A tryptophan set in a strand, with an arginine on one side and two lysines on the other, is the most distinctive residue of this site. It belongs to a BPL/LPL catalytic domain-containing protein from Oceanospirillaceae, of which the sequence here may be a single domain. The binder is an 87-residue miniprotein. None of its versions has been made or assayed, and all structures and binding effects are predictions.

Target sequence: MNSLTISGRSRIAKIKRNTPVEISAGLELEQTLLDQVLSGRVQCGYALWRSKQALVVPKSATNRSNFQAASDYCAEQGWPVVIRSTGGELTPQSEGFINLTMAIKCKKGQMSIRDSYRVICNAILGWLSDNGIQGECASIEGAFCDGDFNVVVGGQKLAGTAQRWKKITNPLARTDDRDMALLMHAVILCDGDLPAMWNISNRFYEKCQLNPFIVEGKHISLAQLMNKSGESFVLKSLDGLDAYLNRYIDKYI

Starting binder: SLKERLEKNLKILKEYKENPEMREKFAEGVYSNRNLDNPAHRESAKEEAEEQIKDWAEDDIDIDMLAEKYGLDLVIEVIEKLLKELE

Co-folded model of the target and the binder:
Amino acid sequence: MNSLTISGRSRIAKIKRNTPVEISAGLELEQTLLDQVLSGRVQCGYALWRSKQALVVPKSATNRSNFQAASDYCAEQGWPVVIRSTGGELTPQSEGFINLTMAIKCKKGQMSIRDSYRVICNAILGWLSDNGIQGECASIEGAFCDGDFNVVVGGQKLAGTAQRWKKITNPLARTDDRDMALLMHAVILCDGDLPAMWNISNRFYEKCQLNPFIVEGKHISLAQLMNKSGESFVLKSLDGLDAYLNRYIDKYI
Amino acid sequence: SLKERLEKNLKILKEYKENPEMREKFAEGVYSNRNLDNPAHRESAKEEAEEQIKDWAEDDIDIDMLAEKYGLDLVIEVIEKLLKELE
């Protein structure tokens, strides 16, 4: 084996955590991956992780007058609320979900915003296709995190995606003003109690005196699509996705 | 200065609103929230846009990337807020 002699491959970071971690630890893994790109240590990388059950909310959610009561209620139902320092939407997390984080060094203007979302969507779609599942990158009304770039199978959301840029300012890493890090994240509904997920999410909005909007039946899990379930299925799915990503990431070296 | 860069970009965005092709191109952006009754989604998007502008404070702000992601009206609102804070 001569992987140590291939400099292009040594500029890829890979993180995998099979055991569910606290949300804060998962967010630290994402930051660790991003920092590898920002420092110039790697060109790109990915992290696969799982978290304990939680509702992850943006910082602005804490400004709602009933936030504490909503948070206490959800925690009592087994869904502790965790505040994220970044914006975005409420993201339910479960031990049956797979988090995929990708980070890529690129130049400003190298990819459109839509292209950047497609980087992570296409990774998931390609993996699904290898498993005989045909999906698409689309919007879907009534799903959590209702954006334009969900992984959708048969009109149901299987994964949500997000992306963000960070300017590379470290002089050891940057070559000019155009150097950027693209950070992408997906929550993949591998297994889990989807009705519990959307019900608690709607209850959180309701308790915050906001209109609940998540519609029953707008989500599907990989377990449902493959008629499988359980911890061993999630771990096998993690392994399969890791193997796929190991090949997929090569195009971003 | 940051103030000068924000004023320049605000002018460009307002010109985009007066141009029908650019207004349509950047109307909603890719960060869309089809549940328009949920103001929490809009507030979270404004937080993200503000963070991006602050991240780029030392360099030129790429307002086309912001408008593509968040839409014209939201980015204008954020920049106007930031300019007011700098007065």

At the outset, the binder's third helix runs past the target's Ser60 and Gly87–Glu89 loop toward Arg164 and the tryptophan, Trp165. Its fourth helix meets the target's Trp165, Gln163 and Ile113. From a binder loop, Val30 rests against the target's Ile113, Arg114, Tyr117 and Phe149. Each candidate is a mutant of the best binder so far, called the reference, and is compared with it.

Y31S/E47T, which alters that loop and the third helix, leaves predicted binding unchanged. The binder's Tyr31 only grazes the target's Tyr117, whereas serine settles against the ring as the neighboring Val30 loses touch with it. Threonine is shorter than Glu47 and gives up its hydrogen bond to the target's Ser60. That bond appears dispensable, although the two mutations could be offsetting each other. The starting binder remains the reference.

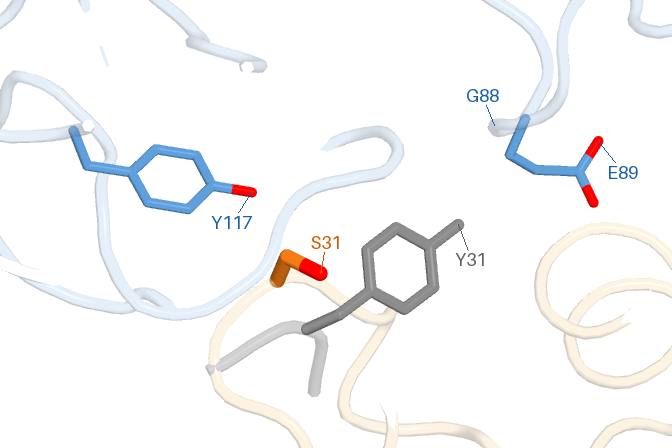
Y31S beside the target's Gly88, Glu89 and Tyr117, with the old side chain gray, the new one orange and target residues blue, as in all the close-ups. In every panel, a dashed line is a polar contact in that particular model; the text follows the consensus of the predictions, so the two can differ.

With R34L/N35Q, both in the loop, the calculation shows no preference either way. The binder's Arg34 lies against the target's Glu141, and its Asn35 brushes the target's Asp146. Neither replacement finds a lasting partner, which suggests that these contacts contribute little in this pose. The pair is not kept.

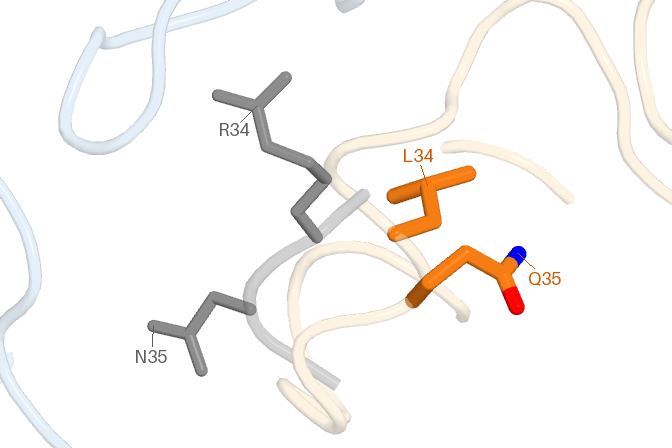
R34L/N35Q, with the old binder overlaid on the new pose and no target residue near enough to draw.

N33G, in the same loop, is expected neither to help nor to hurt. Removing the side chain ends a faint contact with the target's Asp146, while the binder's Val30 picks up one with the target's Asp148. Little is exchanged, and the asparagine stays.

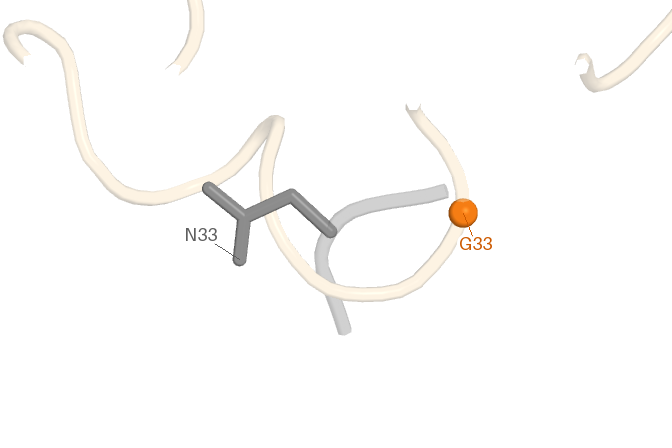
N33G, with the old binder overlaid on the new pose and no target residue within drawing range.

M65W, in the fourth helix, is predicted to bind about as well as the reference. Methionine touches the target's Trp165, and the larger indole reaches Ile113 too. The binder's Asp55 gains a hydrogen bond to the backbone of the target's Lys167 but loses its salt bridge to Arg164, and the binder's Lys69 loses its bond to the Gln163 side chain. Extra nonpolar contact may be paid for in polar contacts, and the mutation is set aside.

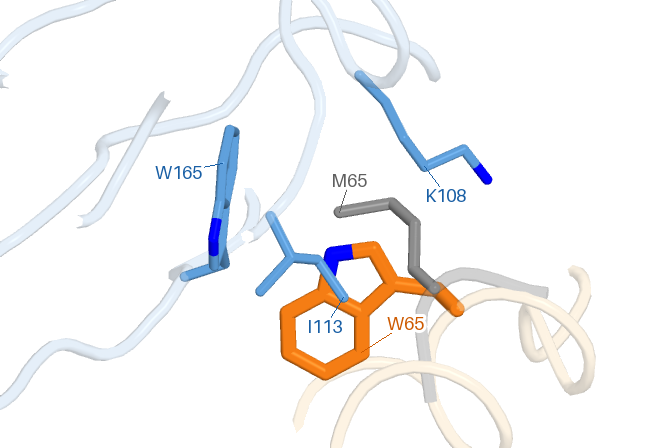
M65W among the target's Lys108, Ile113 and Trp165.

For the loop mutation N33D, predicted binding is unchanged. In place of asparagine's light touch on the target's Asp146, aspartate brings a negative charge near the target's Asp148, and the bridge from the binder's Asp55 to the target's Arg164 is lost. The contacts do not explain why this costs so little. The reference stands.

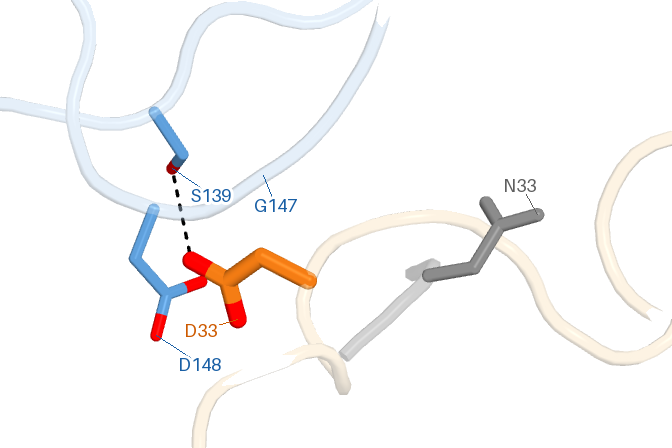
N33D near the target's Ser139, Gly147 and Asp148, with the old binder overlaid on the new pose.

N38L, in the loop before the third helix, has no appreciable predicted effect. Leucine lies against the target's Phe213, which asparagine hardly reaches. An aliphatic side chain suits an aromatic ring, but this added contact seems too small to matter and is not carried forward.

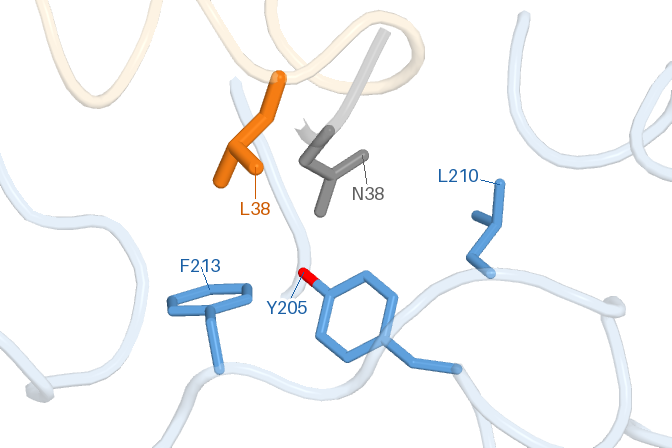
N38L with the target's Tyr205, Leu210 and Phe213.

E68R, a charge reversal in the fourth helix, is expected to hurt. Glutamate rests on the target's Ile113, whereas arginine puts a positive charge close to the target's Arg114. The binder's Val30 also comes away from Ile113, Tyr117 and Phe149. Repulsion plausibly disturbs the nonpolar patch next door, and Glu68 is retained.

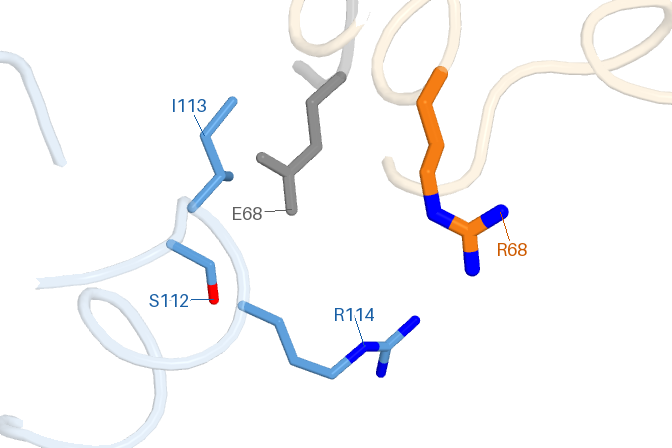
E68R beside the target's Ser112, Ile113 and Arg114.

H41N, in the third helix, is neither favored nor disfavored by the calculation. Histidine hydrogen-bonds to the target's Glu89 and leans on Phe213. Asparagine keeps only a contact with Glu89, so the ring and its bond do not appear essential here. With nothing gained, histidine stays.

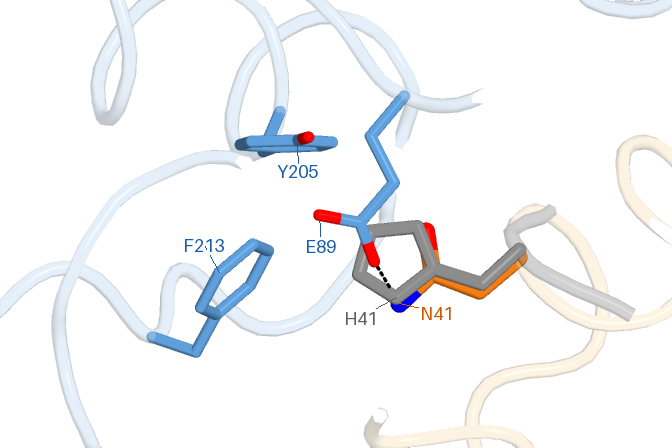
H41N with the target's Glu89, Tyr205 and Phe213.

R34Q/E68A, spanning the loop and the fourth helix, is predicted to bind more weakly and is dropped. Glutamine gives up the contact of the binder's Arg34 with the target's Glu141. Alanine scarcely reaches the target's Ile113, and the binder's Lys69 loses its bond to the target's Gln163 side chain. The earlier tolerance of leucine at position 34 casts suspicion on E68A, but neither mutation is examined alone.

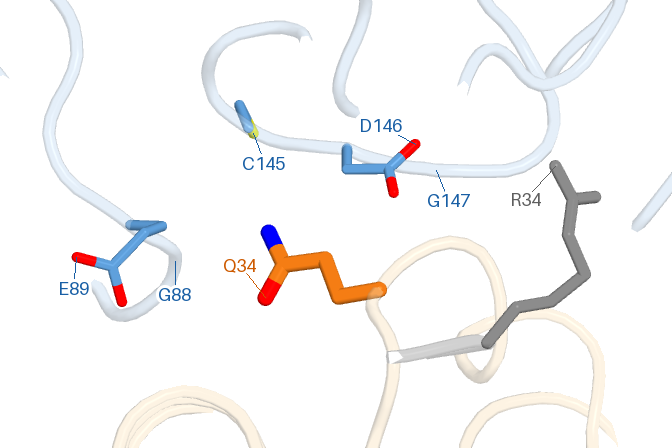
R34Q near the target's Gly88, Glu89 and Cys145 to Gly147, with the old binder overlaid on the new pose.

D59L, in the loop after the third helix, makes no real difference to predicted binding. Leucine keeps aspartate's contact with the target's Lys167 and extends to Thr169, while the binder's Trp56 gains packing and a hydrogen bond with the target's Trp165. Losing a negative charge beside a lysine may cancel these gains. The reference does not change.

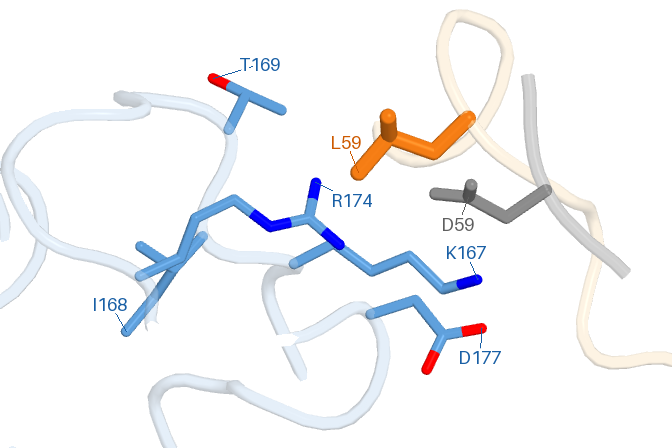
D59L among the target's Lys167, Ile168, Thr169, Arg174 and Asp177.

E47S/E48D, shortening adjacent side chains in the third helix, is favored by the calculation. Serine gives up the hydrogen bond from the binder's Glu47 to the target's Ser60 and only skims the surface. The binder's Glu48 lies over the target's Gly87 and Gly88, whereas aspartate stays on Gly87 and forms a salt bridge with Arg164. That bridge is a reasonable explanation, though the credit belongs to the pair. This candidate becomes the reference.

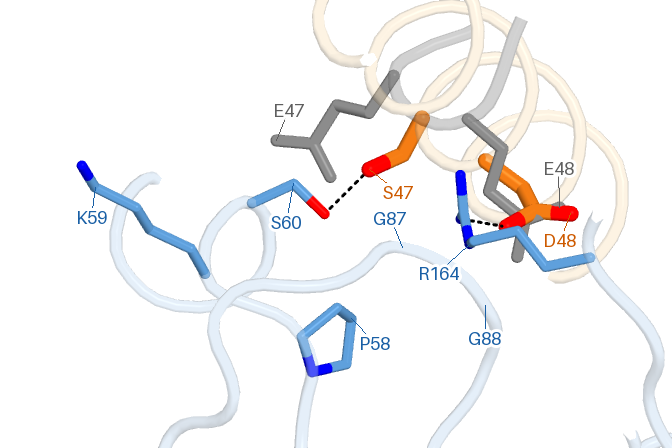
E47S/E48D with the target's Pro58, Lys59, Ser60, Gly87, Gly88 and Arg164.

W56D, further along the third helix, is predicted to bind more tightly. The binder's tryptophan lies on the target's Lys167 and Met180, while the much smaller aspartate hydrogen-bonds to the target's Trp165. Around it, the binder's Gln52 and Leu66 close onto Trp165, and the backbone of its Asp60 bonds to Lys167. Removing bulk seems to let the surfaces fit more closely, and an acid suits this lysine-rich strand. The mutation joins the reference.

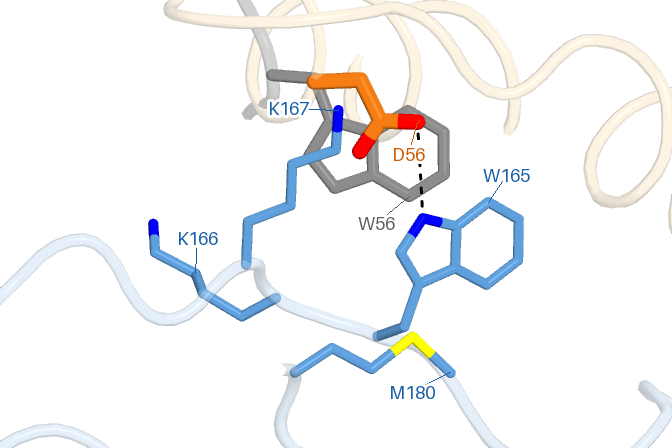
W56D beside the target's Trp165, Lys166, Lys167 and Met180.

E51S, also in the third helix, leaves predicted binding where it was. Serine keeps glutamate's contact with the target's Thr86 but not its hydrogen bond to the Gly87 backbone. Elsewhere the binder's Arg34 meets the target's Asp146 and Gly147, and its Lys69 meets Trp165, perhaps making up the loss. Glu51 remains.

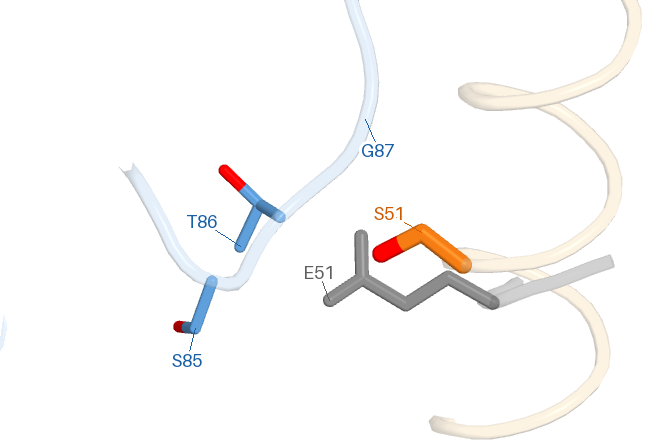
E51S against the target's Ser85, Thr86 and Gly87.

D60E/E68K, in the fourth helix and the loop before it, is predicted to bind far worse and is discarded. The backbone bond from the binder's Asp60 to the target's Lys167 disappears. In the reference, the binder's Glu68 lies on the target's Ser112 and Ile113 and accepts a hydrogen bond from the Ile113 backbone, which a lysine side chain cannot do. The binder's Asp56 and Leu66 also lose hold of Trp165. Blame cannot be divided, but every candidate that replaces Glu68 has so far been disfavored.

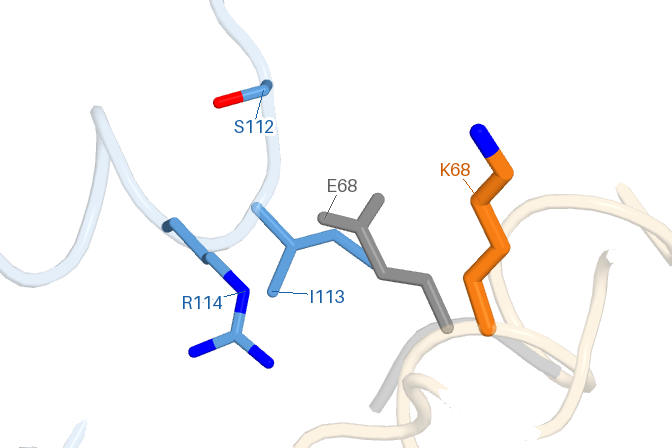
E68K beside the target's Ser112, Ile113 and Arg114.

With D56L/M65Y, in the third and fourth helices, predicted binding is reduced. Leucine cannot make aspartate's hydrogen bond to the target's Trp165. Tyrosine keeps methionine's contacts with the target's Ile113 and Trp165 and bonds to Gln163, but leaves Met180. The binder's Gln52 no longer lies on the Trp165 ring, and its Asp62 loses a salt bridge to the target's Lys108. Together the larger side chains may undo the close fit around the tryptophan, and neither is kept.

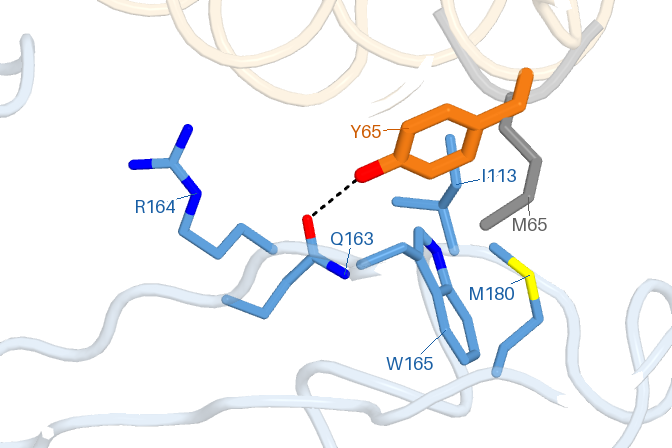
M65Y among the target's Ile113, Gln163, Arg164, Trp165 and Met180.

R34L, this time alone, is strongly disfavored by the calculation. In the present reference this loop arginine hydrogen-bonds to the target's Ser139. Leucine lies instead on the target's Gly88 and Glu89, and the whole pose shifts. The loop finds new contacts, but the binder's His41 loses its bond to Glu89 and its Gln52 loses its bond to the Trp165 backbone. The same mutation was tolerated alongside N35Q in the starting binder, so the arginine's value seems to depend on its surroundings. It stays.

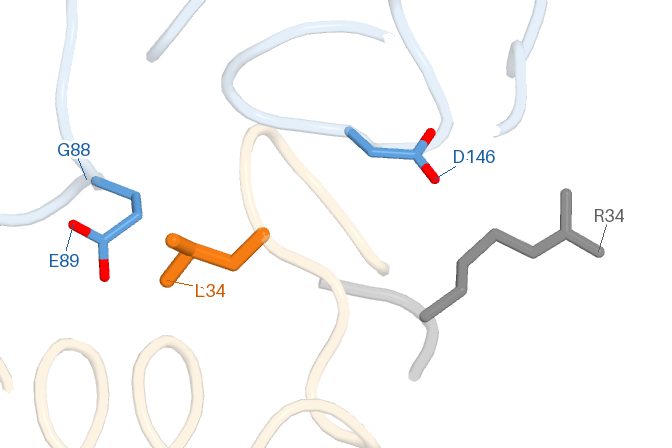
R34L with the target's Gly88, Glu89 and Asp146, the old binder overlaid on the new pose.

G29A, just before Val30 in the binder's loop, is expected to help. Glycine has no stable contact, and alanine only grazes the target's Arg114. The gains lie nearby: the backbone of the binder's Glu28 bonds to Arg114, and its Asn33 now meets and hydrogen-bonds to the target's Asp148. Alanine allows fewer backbone conformations than glycine and may steady the loop in a useful shape. This candidate becomes the reference.

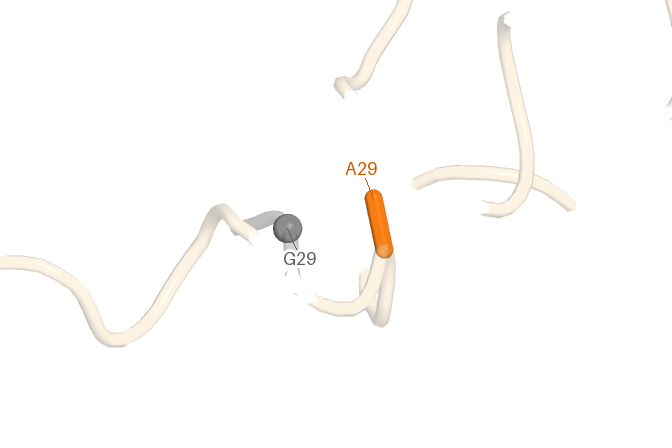
G29A, with no target residue close enough to be drawn.

S44N, in the third helix, is predicted to bind worse. Serine hydrogen-bonds to the target's backbone at Gly88 and Glu89, whereas asparagine bonds to the Ser60 and Glu89 side chains. The binder's Asp48 regains a bridge to the target's Arg164 that had lapsed, but its Asn35 and His41 lose their contacts with the target's Asp146. Serine's short hydroxyl probably seats the helix more snugly on the glycine loop, and it is retained.

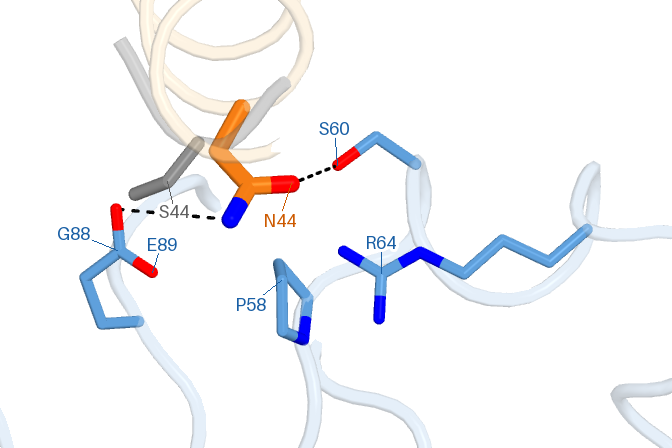
S44N among the target's Pro58, Ser60, Arg64, Gly88 and Glu89.

The best design overall carries G29A/E47S/E48D/W56D. It is predicted to bind far better than the starting binder, with a confidently modelled interface.

Its sequence: SLKERLEKNLKILKEYKENPEMREKFAEAVYSNRNLDNPAHRESAKSDAEEQIKDDAEDDIDIDMLAEKYGLDLVIEVIEKLLKELE

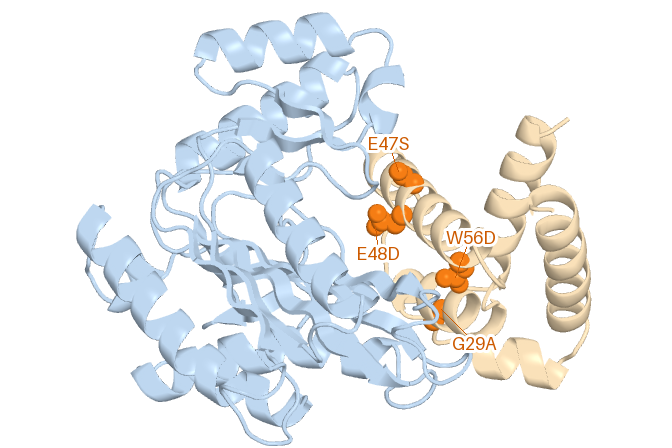
The whole final complex, with the target pale blue, the binder pale orange and the side chains that differ from the start as orange spheres.

The predictions favor a close fit around the target's Trp165. A small hydrogen-bonding acid at binder position 56 lets Gln52, Met65, Leu66 and Lys69 gather around the ring, and larger aromatics at 65 bring no predicted gain. The target's nearby basic residues are met by acids, with the binder's Asp55 paired to Arg164, Glu58 to Lys166 and Asp62 to Lys108. At the target's Ile113, the calculation favors the binder's Glu68 as an acceptor for the backbone, with nonpolar Val30 covering the adjacent patch. A positive charge at 68, near the target's Arg114, is best avoided.

Along the target's glycine loop, short side chains are preferred: serine at binder position 44, and serine and aspartate together at 47 and 48, although the Asp48 salt bridge does not persist in the final model. In the binder's own loop, the predictions favor alanine over glycine at 29 and arginine at 34, which ends up paired with the target's Glu89 and bonded to the Asp146 backbone. Added hydrophobic contact at binder positions 38 and 59 earns nothing in the calculation, while size, charge and hydrogen bonding matched to the local surface appear to count for more.